Antibody Fv design against an Advenella HTH luxR-type protein

The target was an HTH luxR-type domain-containing protein from Advenella, possibly a single domain of it: MINSNPTMMQKMALLTPREKEVLKLLGKGLPNKVVAAMLGVTERTIEAHRAHIFRKMKVRNLVHLLYGCTTLESL

The starting Fv, numbered sequentially along each chain, was: VH: EVQLLESGGRLVQPGGSLTLSCAASGFTFSRYAMSWLRQAPGKGLEWVSGITYGGRFTYYAASVKGRFTISRDNSKNTLYLQMNSLTADDTAVYYCAKVDFNYDTDNLRMYWGQGTLVTVSS VL: DIQMTQSPSTLSASVGDRVNITCRASQSVDGYFAWYQQKPGKAPKFLMYKINNLDTGVPSRFSGSGSGTEFTLTISSLQPDDFATYYCQHHGSIELTFGQGTKVEIK

Predicted complex (target, then binder):
Amino acid sequence: MINSNPTMMQKMALLTPREKEVLKLLGKGLPNKVVAAMLGVTERTIEAHRAHIFRKMKVRNLVHLLYGCTTLESL
Amino acid sequence: EVQLLESGGRLVQPGGSLTLSCAASGFTFSRYAMSWLRQAPGKGLEWVSGITYGGRFTYYAASVKGRFTISRDNSKNTLYLQMNSLTADDTAVYYCAKVDFNYDTDNLRMYWGQGTLVTVSS
Amino acid sequence: DIQMTQSPSTLSASVGDRVNITCRASQSVDGYFAWYQQKPGKAPKFLMYKINNLDTGVPSRFSGSGSGTEFTLTISSLQPDDFATYYCQHHGSIELTFGQGTKVEIK
């Protein structure tokens, strides 16, 4: 079967600028509360951004994103 | 076949420093995250540190944060662990591991080297 | 942080015995769970992932069960090659965590 999954670069292109900003901070291992404070939003807003990021990147958790995503380094 | 060969383990005095190396072959090193783990004599496995494939993001267990630094040189297929301010609690066999995420099965699998012994004793 | 607690710490058994090793997590692992086998002087070897997905080449006498916070590794008929230490692992967070291990010894 030919792999039809989008490339990691194509998945990254689906992220909004704000989602990329959130992802970069989460990649540093910062807890949601800290990320929310740094971006001037609520933790609930960060949870929503995380959900959208994971859906677009087709991953279930941060570890799989960070250890499985080859284009994360470009942020 | 994944091959990971750790080196640099030796006897070190408390407060001392040491750098471990891990030579990788049999896979495209630059496309995988890597990790260090350790096992004290007669004890269980403990995750120590992780690094993303390009080295931009690094992670540490609380017990080593601020004292240990993980790094990689993708041009040399080599992973490093700089260990400072060593104590007896750091005595262990240290393992280098390839971190393999499988998108199809949604699981994380580790491939381990044979380990290198670090002994911290006066 | 998820804490992983295995029981028993040591288990003595004879060839042919059925053995059960239990791993309890302090909170749900959401299927980000694995078992590793380690023989003396050797690196850990990946055994199975999630609940009961055996790695290639792992004998069918190995099986897993459980959900949520409690998981069991079963060896239906213990063989000489199975005397080892077994570790459960959680990998659903950045900090990978292991149980303290269960050593399976010859009786």

All structures and changes in binding described here were predicted by computation, and none was measured.

Round 1 tried VH A33L + Y59F on the starting design, the first incumbent, or best design so far. Ala33 in CDR-H1 lay against target Tyr67, while Tyr59 in CDR-H2 touched target Leu66 and Tyr67 and hydrogen-bonded to the Gly27 backbone. The pair seemed unfavorable to predicted binding and was dropped. The variant could not be placed reliably on the target. Leucine may have crowded Tyr67, and phenylalanine lacked the hydroxyl for the hydrogen bond.

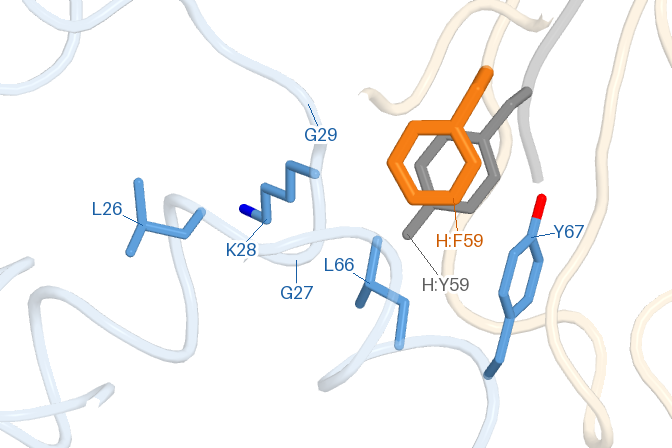
VH Y59F is shown near target Gly27, Leu66 and Tyr67, with the old side chain gray, the new one orange and target residues blue. Throughout, dashed lines are the polar contacts of just the one model drawn; some don't hold up in repeat predictions, and the text doesn't count them.

Round 2 tried VH G54A + D106T. The backbone of Gly54 in CDR-H2 hydrogen-bonded to target Glu73, and Asp106 in CDR-H3 made a salt bridge with target Arg60 and a hydrogen bond to His64. The variant was predicted to bind about as well as the incumbent, which stayed. Its placement was uncertain, so this was weak evidence that the salt bridge could be spared.

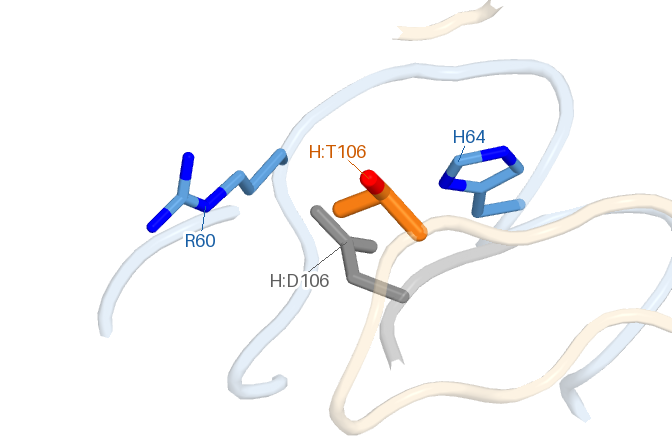
VH D106T is overlaid on the earlier pose beside target Arg60 and His64.

Round 3 tried VH T52N + F101D. Thr52 in CDR-H2 hydrogen-bonded to target Glu73, and Phe101 in CDR-H3 rested on target His64. Predicted affinity declined, and the edits were discarded. No dependable pose emerged, but replacing an aromatic ring with a small charged group plausibly removed useful packing against the target helix.

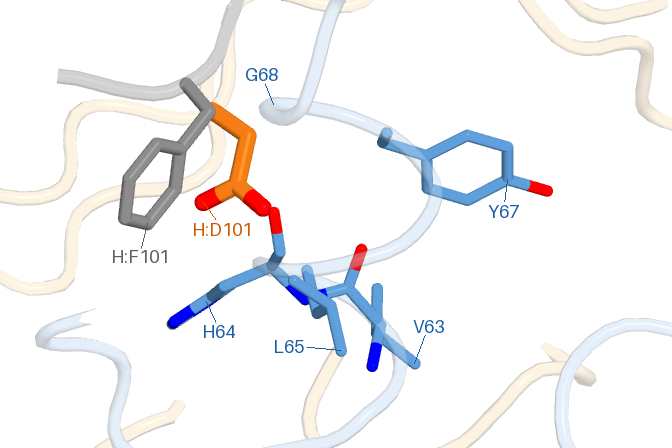
VH F101D is overlaid on the earlier pose near target Val63, His64 and Tyr67.

Round 4 tried VH A33E + Y103G. Ala33 touched target Tyr67, and Tyr103 in CDR-H3 touched target Met8 and Gly68, hydrogen-bonding to the latter's backbone. These edits would probably compromise binding, according to the prediction, and were not kept. The new contacts could not be trusted. Both larger replacements for Ala33 had now appeared in weaker variants, hinting at limited room, though glycine may also have loosened CDR-H3.

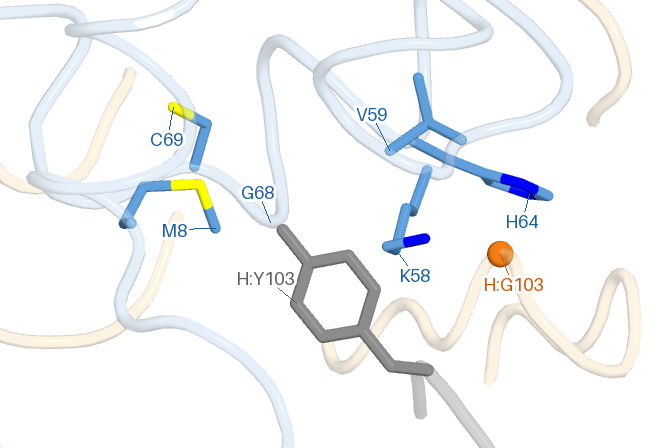
VH Y103G is overlaid on the earlier pose near target Met8, His64 and Gly68.

Round 5 tried VH T52R + Y53R in CDR-H2. Thr52 hydrogen-bonded to target Glu73, while Tyr53 lay along target Cys69, Thr70 and Glu73 and bonded to the Thr70 backbone. The combination appeared unfavorable in the model and was set aside. The binding geometry was unresolved. Although arginine could complement Glu73, adjacent long, positive side chains may have been hard to accommodate.

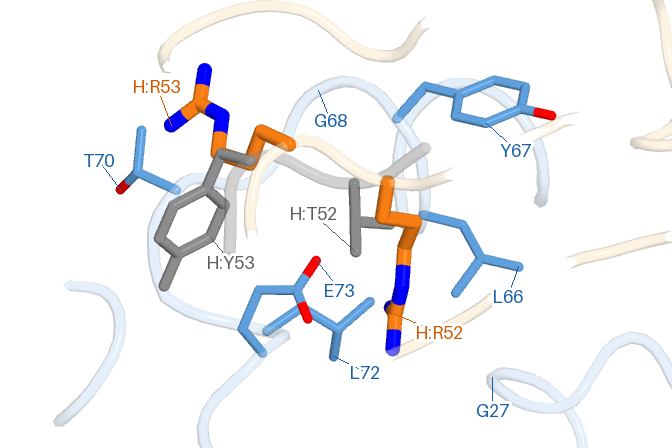
VH T52R + Y53R is shown near target Tyr67, Thr70 and Glu73.

Round 6 tried VH F57E + L108Y. Phe57 in CDR-H2 covered target Gly27, Lys28 and Leu72, and Leu108 in CDR-H3 grazed target Val63 and Tyr67. This variant was a weaker predicted binder than the incumbent and was rejected. Its position on the target was again unclear. Glutamate probably made a poor substitute for a ring's nonpolar surface, even near Lys28, or tyrosine was too bulky at 108.

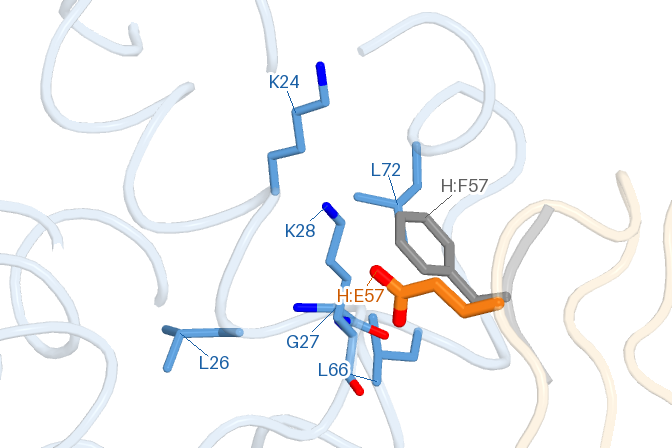
VH F57E is overlaid on the earlier pose near target Gly27, Lys28 and Leu72.

Round 7 tried VH Y103P + VL E95R. VH Tyr103 contacted target Met8 and Gly68, whereas VL Glu95 in CDR-L3 had no lasting target contact. Computed affinity improved, and the variant became the incumbent. Pro103 sat against target His64 with a backbone hydrogen bond to Arg60, and Arg95 bonded to the target Gly29 backbone.

The pose also moved. VH Thr52 and Arg56 gave up their hydrogen bonds to target Glu73, and Arg56 left the like charge of target Lys24. VH Thr52 now met target Leu66, and VH Phe57 met Leu23 and Leu66. This more hydrophobic fit may explain the gain, perhaps aided by proline stiffening CDR-H3, but neither edit was tested alone.

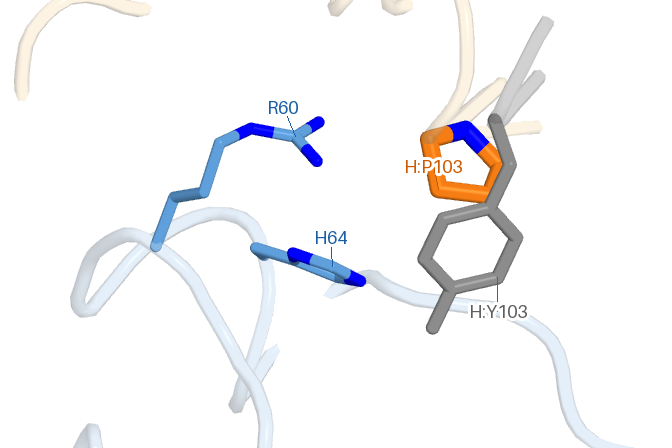
VH Y103P is shown beside target Arg60 and His64, with the old binder overlaid on the new pose.

Round 8 tried VL I94Y + R95Q in CDR-L3. Ile94 nestled among target Gly29, Leu62, Val63, Leu66 and Tyr67, with a backbone hydrogen bond to Tyr67, and Arg95 bonded to Gly29. The prediction was that these edits would impair binding, so the incumbent stood. Tyr94 kept the hydrogen bond but lay against only Gly29, and Gln95 made no steady contact. The pose shifted, restoring CDR-H2 bonds to target Glu73 at the expense of packing on Leu23 and Leu66. A large, flat ring probably fitted the hydrophobic patch less well than branched isoleucine.

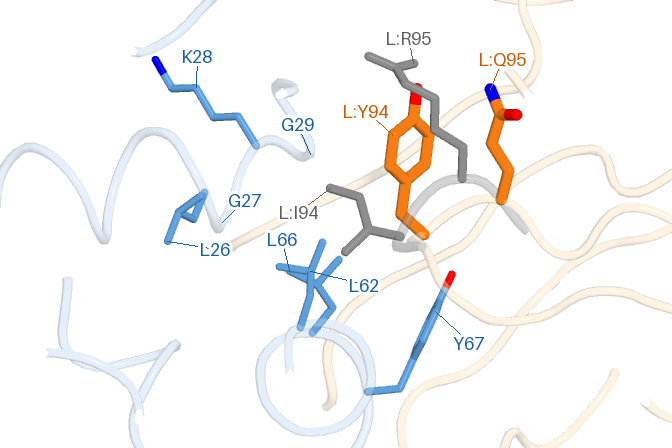
VL I94Y + R95Q is shown near target Gly29, Leu62, Leu66 and Tyr67.

Round 9 tried VH Y53P + VL H91S. VH Tyr53 lay on Thr70, Ser74 and Leu75 of the target's C-terminal tail, and VL His91 in CDR-L3 brushed target Val63. The pair seemed favorable to modelled binding and was carried forward. Pro53 touched only Ser74, Ser91 still brushed Val63, and VH Phe101 lost its contact with Val63. The contacts did not explain the gain, though proline may have steadied the CDR-H2 turn.

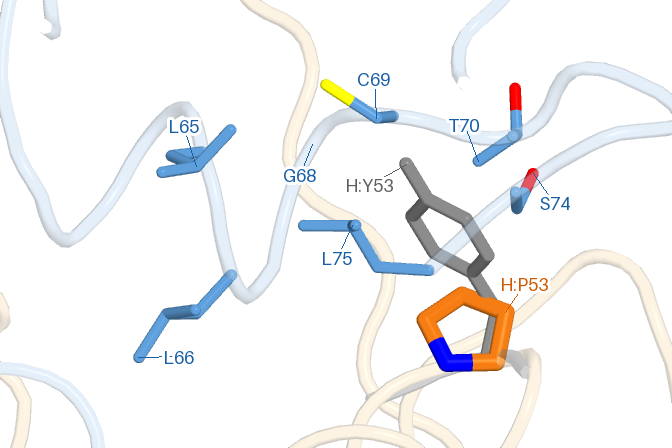
VH Y53P is shown beside target Thr70, Ser74 and Leu75.

Round 10 tried VH R56G + V99I. Arg56 in CDR-H2 rested on target Leu75 and shared a backbone hydrogen bond with it, while Val99 in CDR-H3 touched target Tyr67. The variant was computed to be a weaker binder and was dropped. Gly56 kept the hydrogen bond without the packing, and Ile99 still touched Tyr67. Either the lost packing or extra bulk beside Tyr67 could have been responsible.

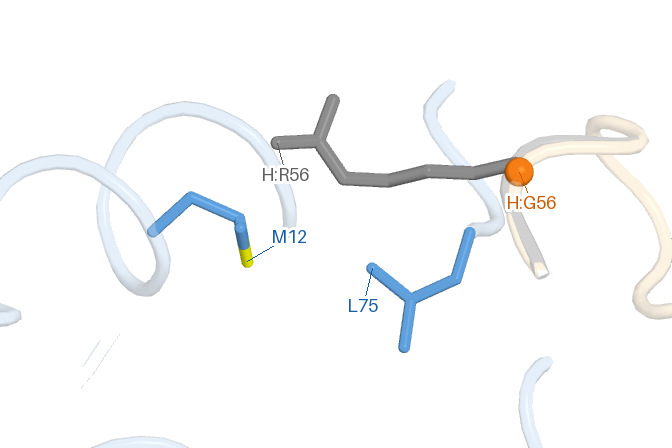
VH R56G is shown near target Met12 and Leu75.

Round 11 tried VH Y59W + VL I51T. VH Tyr59 lay against target Leu66 and Tyr67, and VL Ile51 in CDR-L2 had no persistent target contact. Predicted affinity rose, and both edits entered the incumbent. Trp59 kept that packing and added a hydrogen bond to Tyr67, while VH Phe101 regained target Val63. Thr51 stayed off the interface, making the indole, with its broad face and NH donor, the likelier contributor.

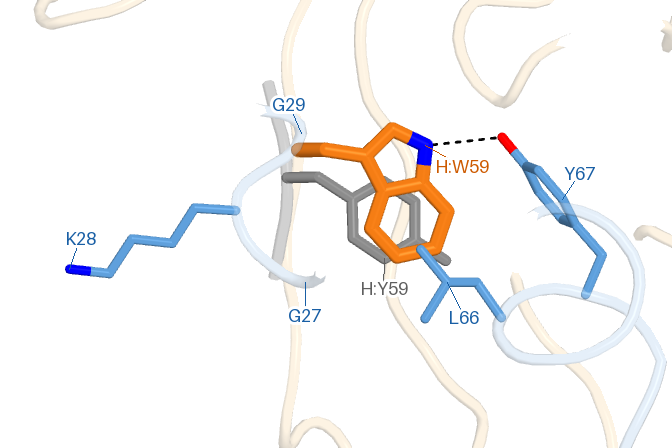
VH Y59W is shown beside target Gly27, Leu66 and Tyr67.

Round 12 tried VH R31S + VL S93I. VH Arg31 in CDR-H1 touched target Thr70, and VL Ser93 in CDR-L3 skimmed target Val63. Binding would be expected to suffer with these edits, and they were not adopted. Both new residues kept the same contacts, leaving the decline unexplained.

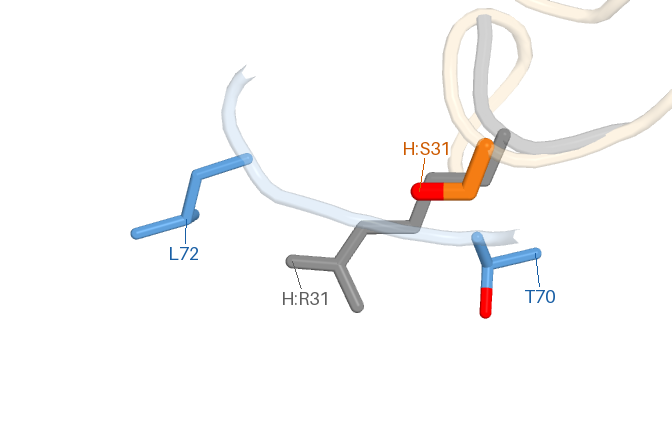
VH R31S is shown near target Thr70 and Leu72.

Round 13 tried VH W59Y + VL L96M. VH Trp59 covered target Leu66 and Tyr67 and hydrogen-bonded to the latter, which VL Leu96 in CDR-L3 also touched. The pair appeared strongly unfavorable to predicted binding and was rejected. Tyr59 kept the packing and reached target Gly27 but lost the hydrogen bond. Met96 still touched Tyr67, while VL Ile94 lost target Val63. This supported tryptophan at 59, although the more flexible methionine may have shared in the large drop.

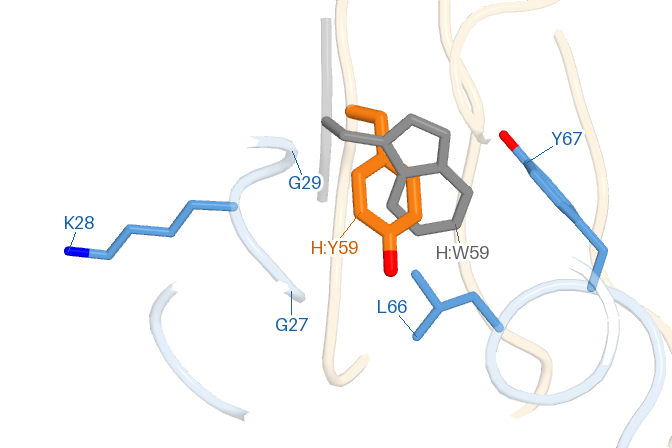
VH W59Y is shown beside target Gly27, Leu66 and Tyr67.

Round 14 tried VL Y32G + L96N. Tyr32 in CDR-L1 hydrogen-bonded to target Asn61, and Leu96 lay against target Tyr67. The variant was a poorer binder in the model, so the incumbent remained. Gly32 had no stable contact, and Asn96 only grazed Tyr67. VH Asp106 gained a hydrogen bond to target His64, but VH Pro103 came off His64, and VH Arg31 and Tyr32 came off target Thr70. Removing a ring and placing a polar amide beside Tyr67 probably loosened the wider interface.

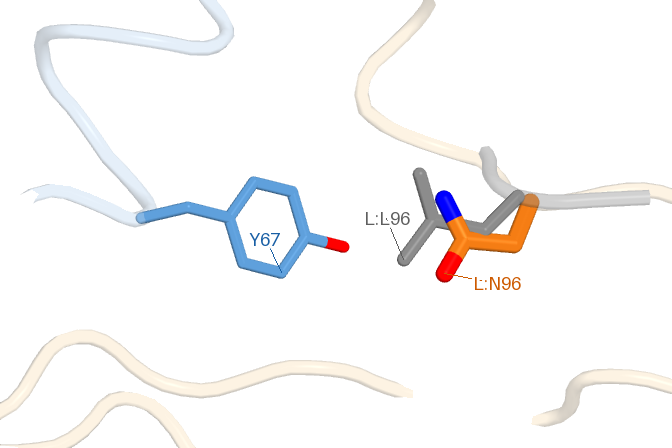
VL L96N is shown beside target Tyr67.

Round 15 tried VH R56G + VL R95S. VH Arg56 held target Leu75 through packing and a backbone hydrogen bond, while VL Arg95 by now only brushed target Gly29. Predicted affinity held about steady, and the incumbent was retained. Gly56 made slight contact with Leu75, and Ser95 had no regular partner. Neither arginine seemed essential, which pointed to V99I as the cost in round 10, although the incumbent had since changed.

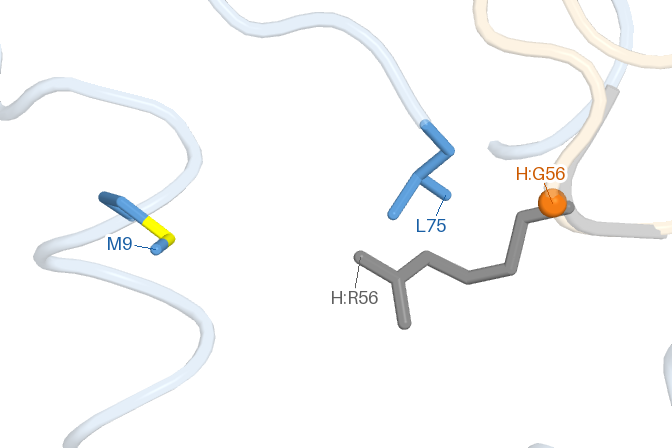
VH R56G is shown near target Met9 and Leu75.

Round 16 tried VH R31M + VL G92P. VH Arg31 touched target Thr70, and VL Gly92 in CDR-L3 lightly met target Val63. These edits would probably leave binding about unchanged, by the prediction, and were not kept. Met31 spread over target Thr70, Thr71 and Leu72, and VL Tyr32 gained Val63, while Pro92 made no lasting contact. The added contacts may have contributed little or been offset by the proline.

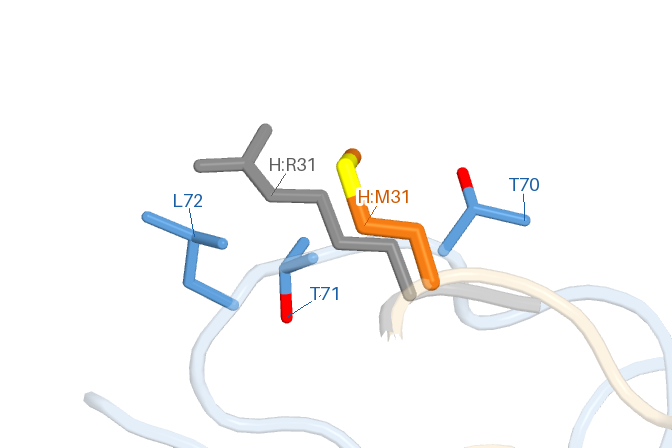
VH R31M is shown beside target Thr70, Thr71 and Leu72.

The best design was the round 11 incumbent, carrying VH Y53P + Y59W + Y103P and VL I51T + H91S + E95R. It was predicted to bind far better than the start, with a confidently modelled interface.

Its sequence was: VH: EVQLLESGGRLVQPGGSLTLSCAASGFTFSRYAMSWLRQAPGKGLEWVSGITPGGRFTWYAASVKGRFTISRDNSKNTLYLQMNSLTADDTAVYYCAKVDFNPDTDNLRMYWGQGTLVTVSS VL: DIQMTQSPSTLSASVGDRVNITCRASQSVDGYFAWYQQKPGKAPKFLMYKTNNLDTGVPSRFSGSGSGTEFTLTISSLQPDDFATYYCQHSGSIRLTFGQGTKVEIK

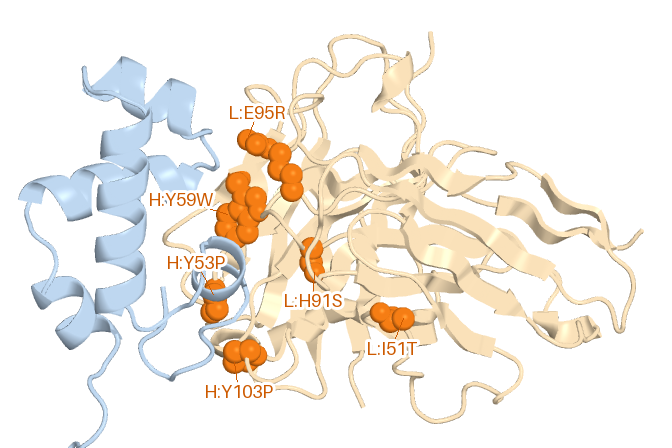
The final complex is shown with the target pale blue, the binder pale orange and the side chains that differ from the start as orange spheres.

Overall, the predictions favored a close hydrophobic fit around the target helix bearing Leu62, Val63, Leu66 and Tyr67. Tyr67 was the hub, surrounded by VH Ala33, Trp59, Val99, Phe101 and Leu108 and VL Ile94 and Leu96. The favored side chains were tryptophan at VH 59, aromatic rings at VH 57 and 101, branched aliphatics at VL 94 and 96, and compact residues at VH 33 and 99. Prolines at VH 53 and 103 accompanied gains, although edits always came in pairs and individual preferences remained inferences.

At the edges, the favored pose paired the CDR-H2 backbone with target Leu75, VH Asp106 with target Arg60, and VL Tyr32 with target Asn61, while the arginines at VH 56 and VL 95 looked replaceable. The predictions argued against crowding Tyr67, putting charged or polar groups in place of the hydrophobic contacts, and trading the packing on target Leu23 and Leu66 for hydrogen bonds to Glu73.